Engineer: This site on bacterial methionine--tRNA ligase mixes greasy side chains, exposed backbone and charged lysines. How does a minibinder cover the grease while satisfying the polar groups?

The target sequence is: MAEVVAAEPVPKSKKLLKLTVSLGEEQRTMVAGIAEHYAPADLVGKKVVVVVNLEPAKLMGVESNGMVLAGSADGKLAVLTLDRDLPPGAKVR

The starting binder is: SNTDRRFERLAVREMRRVLRSLGASEREFRDLAREFRRDFREARRNGFNEVAVVFLGEKGAIVIFDAEILTPTTLRLTALMQGGTVLKFELTVN

In silico complex, binder last:
């Protein structure tokens, strides 16, 4: 589990947000393809499920060191969260 | 430009391969390709060398594709897939 501590649009992209997330003792920057579904203000403070064991990538000039998990159906997208609150850094298995 | 069209074709071809590996339908590919061509052409008209599109598959696959022109003859396509896999392709026009 991670908490979104900052969210901002990626310059020159209508589809990507840059997220800064807390894993507890560590923060990471992630790029998420959710800008058409979430405003940055909707995300700050949200607890989300992330994958952190992936190869770094740079997308539209922004380095992404993880991925926010989401579900999609019928052109709609929703980020995954837990139905109960757990601290940042909680393991999802 | 003629080179821009060649970059576009190379990127679309590679995106098709990635989407086929995820079980995407031909319709899903055509929809993404149309969006990519539109956005790529707009980016090039505005002097930008990079564009990203997001694939939301009907079966749940999510992929961010980033296409960046690196040199007058090379383009890098990056696919960030929801499972954590990152694929990078450097494509050359002749």

Analyst: We can judge each candidate against the reference, the best design so far. Every structure and binding effect here is a model prediction, not an experimental finding.

Engineer: The binder's loop residue Q82 rests on target M67 and L69 and hydrogen-bonds to the A70 backbone. Does Q82F weaken or strengthen the association?

Analyst: It weakens it, by prediction. Phenylalanine keeps both nonpolar contacts but cannot make the hydrogen bond, which probably matters here.

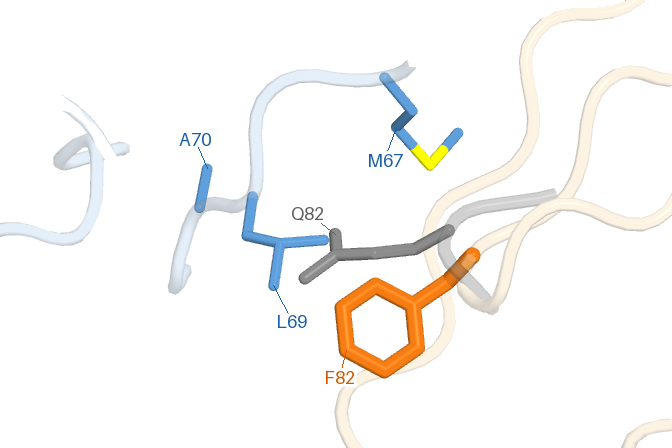
Q82F beside target M67, L69 and A70, with the old side chain gray, the new one orange and target residues blue. Throughout, dashed lines are the polar contacts of just the one model drawn; the description keeps to bonds found in a majority of the models.

Engineer: G84, in the same loop, grazes target L54 and M67. Up, down or flat for G84M?

Analyst: Predicted binding goes down. Methionine only brushes L54, so it may cost glycine's backbone freedom without adding useful packing.

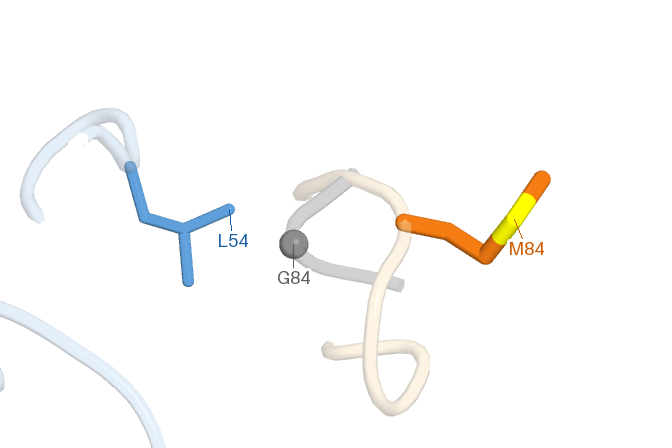
G84M beside target L54.

Engineer: On the binder's first strand, E50 lies against target M60 and bonds to its backbone, while V51 skims it. Q82 still bonds to target A70. What happens with E50D/V51A/Q82N?

Analyst: Binding likely goes up, and this becomes the reference. D50 stays on M60, trading its hydrogen bond for a salt bridge to target K12. A51 still skims M60, and N82 keeps the A70 bond. The shorter side chains may seat better, but this candidate cannot apportion the credit.

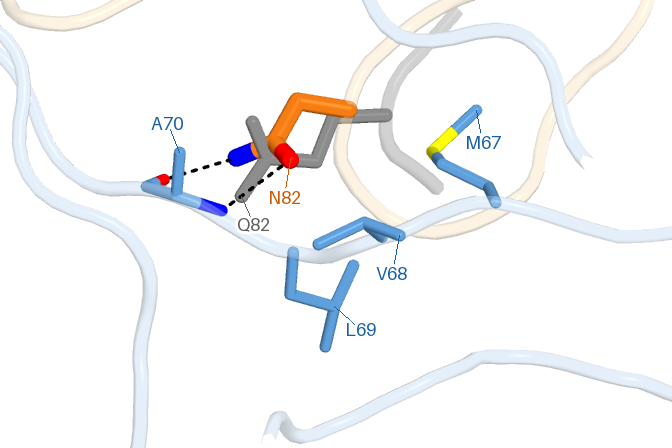
Q82N beside target M67, V68, L69 and A70.

Engineer: The binder's loop residue G83 lightly touches target M67 and L69. Does G83P weaken or strengthen binding?

Analyst: The prediction is that it strengthens it, so P83 carries forward. It adds only a faint contact with target V51, and the gain may come from stiffening the loop beside binder N82.

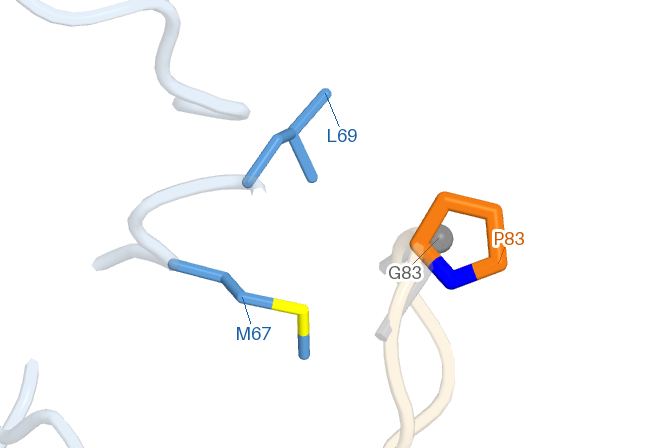
G83P beside target M67 and L69.

Engineer: D66, on the binder's second strand, sits against target L59 and bonds to the M60 backbone. Is D66N up, down or flat?

Analyst: Flat in the model, so the reference keeps D66. Asparagine preserves both interactions, suggesting the charge is dispensable.

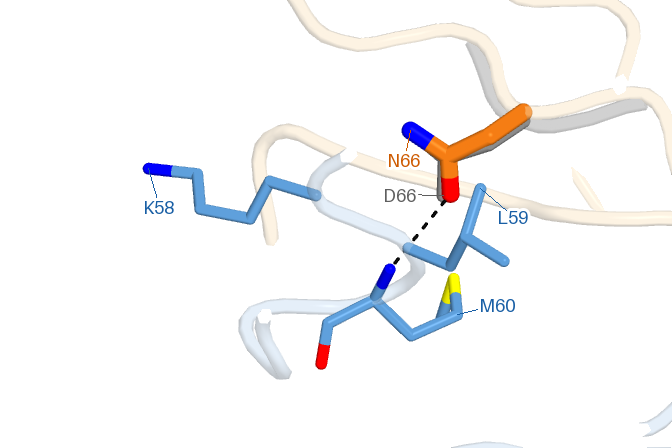
D66N beside target K58, L59 and M60.

Engineer: M81, on the binder's third strand, just reaches target M67. What does M81P do?

Analyst: It likely raises binding, and it joins the reference. Proline itself only grazes M67, but binder G60 gains a backbone hydrogen bond to target S72, and binder V86 settles against target E55 and A57. Proline may be setting the shape of the adjoining loop.

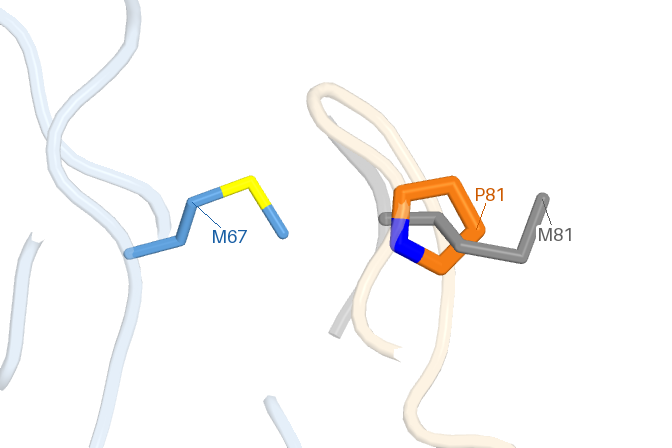
M81P beside target M67.

Engineer: G57, on the binder's first strand, has only a glancing contact with target S72. Does G57M weaken or strengthen the association?

Analyst: It weakens it sharply in the prediction, leaving no reliable bound arrangement. That faint contact doesn't explain it, though the binder's own fold may need glycine here.

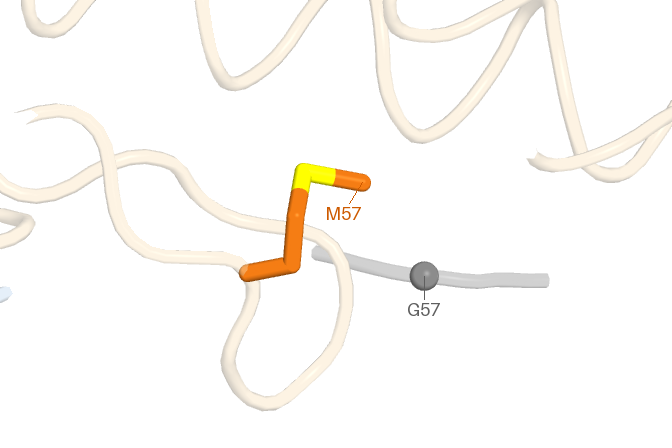
G57M laid onto the reference's pose, with no target residue close enough to draw.

Engineer: The binder's loop residue F48 leans on target K12. Up, down or flat for F48Q?

Analyst: Computed binding is flat, and F48 stays. Glutamine also leans on K12, so the ring seems optional. Binder D50 loses its K12 salt bridge and binder G60 its S72 bond, so neither looks essential.

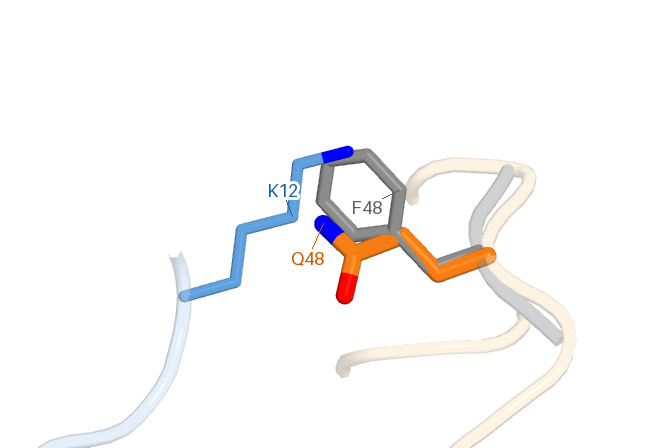
F48Q beside target K12.

Engineer: T85, in the binder's loop, brushes target L54. What happens with T85V?

Analyst: Binding likely drops. Valine brushes L54 too, so its contacts offer little explanation. Threonine's hydroxyl may help the loop or favor exposure to water.

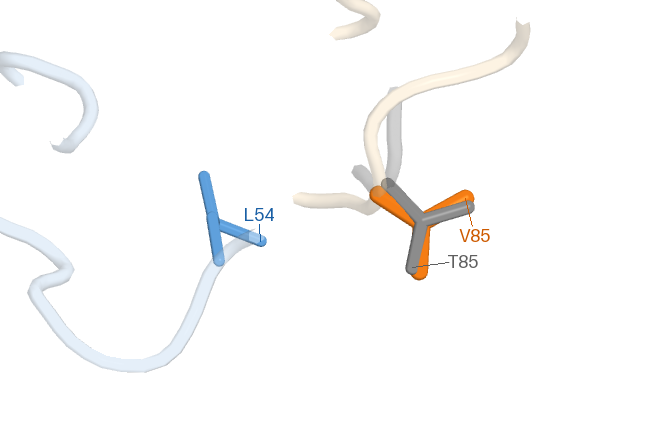
T85V beside target L54.

Engineer: V54, on the binder's first strand, covers target G33. Does V54S weaken or strengthen binding?

Analyst: It is predicted to weaken it. Serine only skims target K15, L16 and G33. Glycine leaves its backbone exposed, and a branched nonpolar side chain probably covers that better.

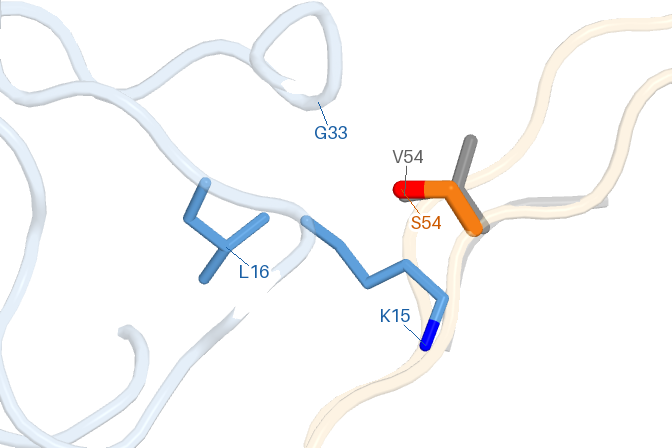
V54S beside target K15, L16 and G33.

Engineer: D39, on the binder's second helix, forms a salt bridge with target K15. Binder N82 now contacts target M67 and L69 and bonds to the V68 and A70 backbone. Binder V86 rests on target L54, E55 and A57. Is D39N/N82R/V86E up, down or flat?

Analyst: Far down in the model, with no trustworthy docking. Removing a salt bridge, crowding the backbone site and putting an acid near E55 could each hurt, but their effects cannot be separated.

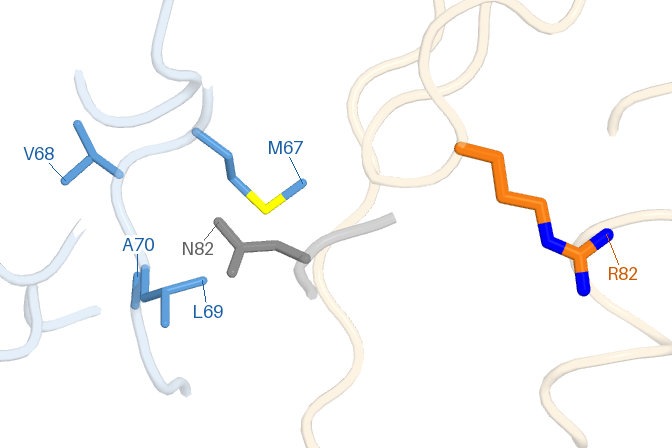
N82R laid onto the reference's pose, beside target M67, V68, L69 and A70.

Engineer: What happens with N82Q alone, given those asparagine bonds to target V68 and A70?

Analyst: Binding likely falls a long way. Glutamine keeps the M67 and L69 packing and the A70 bond but misses V68, while binder V86 leaves target L54. One extra methylene seems to misplace the amide, which suggests that Q82N contributed to the earlier gain.

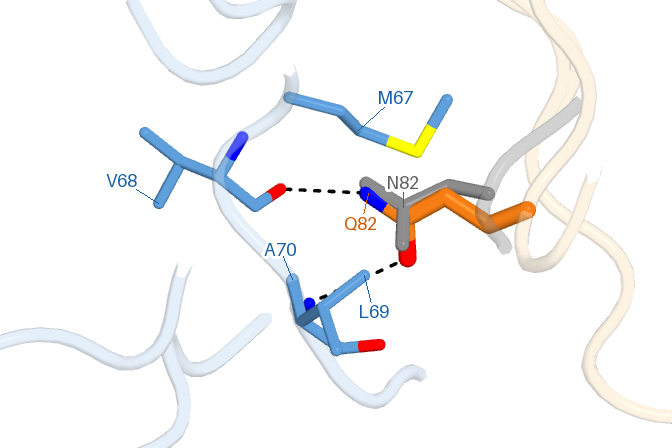
N82Q beside target M67, V68, L69 and A70.

Engineer: I64, on the binder's second strand, nestles among target L16, A32, G33 and L59. Does I64W weaken or strengthen the association?

Analyst: It greatly weakens the modelled association. Tryptophan keeps A32 and G33 but loses both leucines. The rigid ring probably cannot fit where isoleucine does.

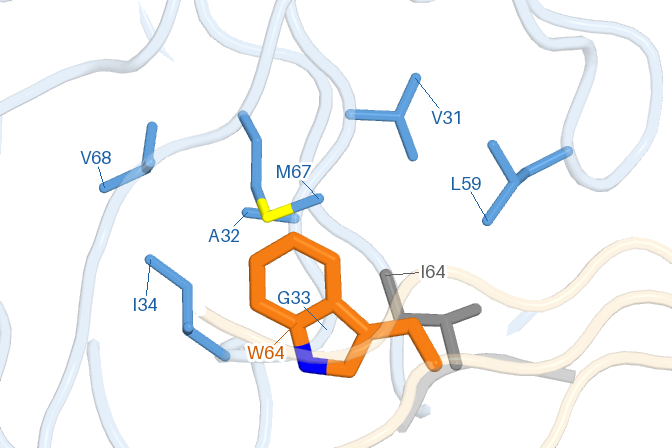
I64W beside target V31, A32, G33, I34, L59, M67 and V68.

Engineer: L80, on the binder's third strand, lies against target M67. Up, down or flat for L80Y?

Analyst: Steeply down, by prediction. Tyrosine leaves M67, reaches target L54, A57, L59 and S64, and hydrogen-bonds to S64 and the G66 backbone. Meanwhile binder I62 loses target G71 and S72, so the new contacts may come at the expense of overall seating.

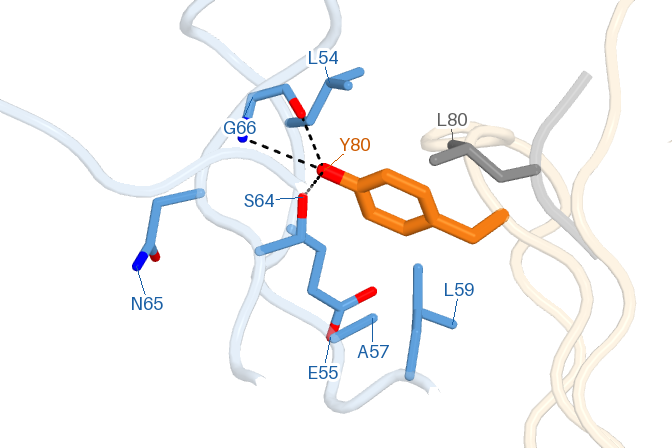
L80Y beside target L54, E55, A57, L59, S64, N65 and G66.

Engineer: Binder D50 pairs with target K12 and touches M60. What does D50W do?

Analyst: Binding likely drops severely, and no dependable complex emerges. Since F48Q loses that salt bridge harmlessly, tryptophan's bulk is the more plausible cause.

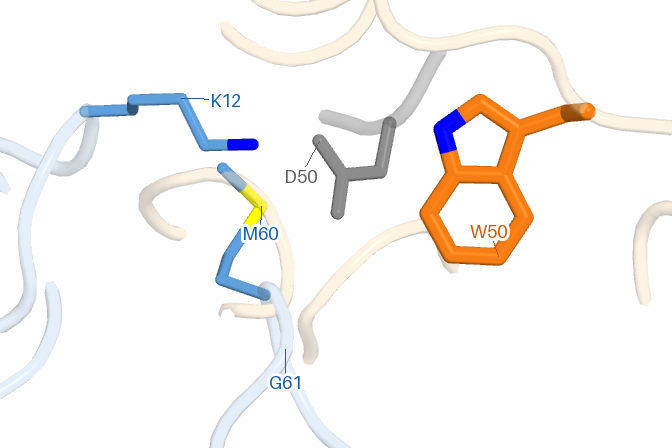
D50W laid onto the reference's pose, beside target K12, M60 and G61.

Engineer: Binder D66 still holds target L59 and the M60 backbone. Does D66G weaken or strengthen binding?

Analyst: It weakens predicted binding. Glycine hardly reaches L59, and the M60 bond disappears. With asparagine tolerated, a short polar side chain seems to be what counts, although glycine may also loosen the strand.

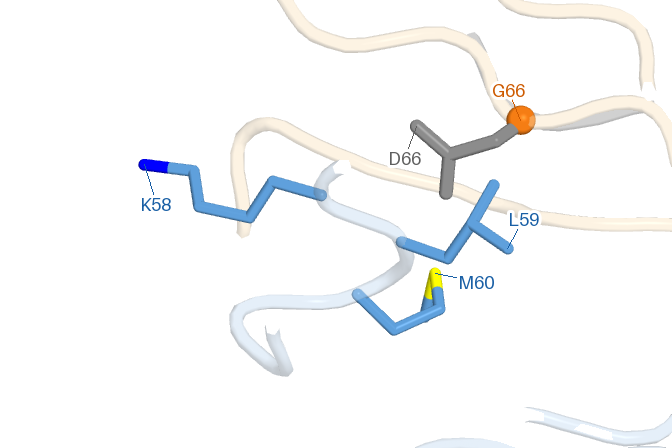
D66G beside target K58, L59 and M60.

Engineer: Which design is best overall?

Analyst: The one carrying E50D/V51A/M81P/Q82N/G83P. It is predicted to bind far better than the start, and its modelled interface is confident.

Its sequence is: SNTDRRFERLAVREMRRVLRSLGASEREFRDLAREFRRDFREARRNGFNDAAVVFLGEKGAIVIFDAEILTPTTLRLTALPNPGTVLKFELTVN

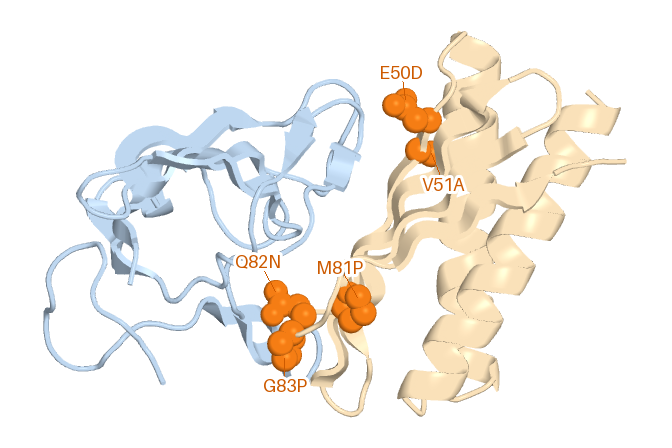
The final complex, with the target pale blue, the binder pale orange and side chains that differ from the start as orange spheres.

Engineer: What does this target want from a binder?

Analyst: The predictions favor compact nonpolar side chains on the binder's strands: V54 over target G33, I64 between target L16 and L59, and L80 on target M67. For the target's exposed backbone they favor short polar groups, namely asparagine at binder 82 for V68 and A70, and aspartate or asparagine at binder 66 for M60. Prolines at binder 81 and 83 help, perhaps by holding N82 in place.

Around the edges, binder E35 and D39 pair with target K15, D50 with target K12, and K88 with target E55, though no candidate isolates the worth of those pairs. The predictions argue against large aromatics at binder 50, 64, 80 and 82, methionine in place of G57 or G84, and valine in place of T85. Close fit appears to count for more than extra contacts.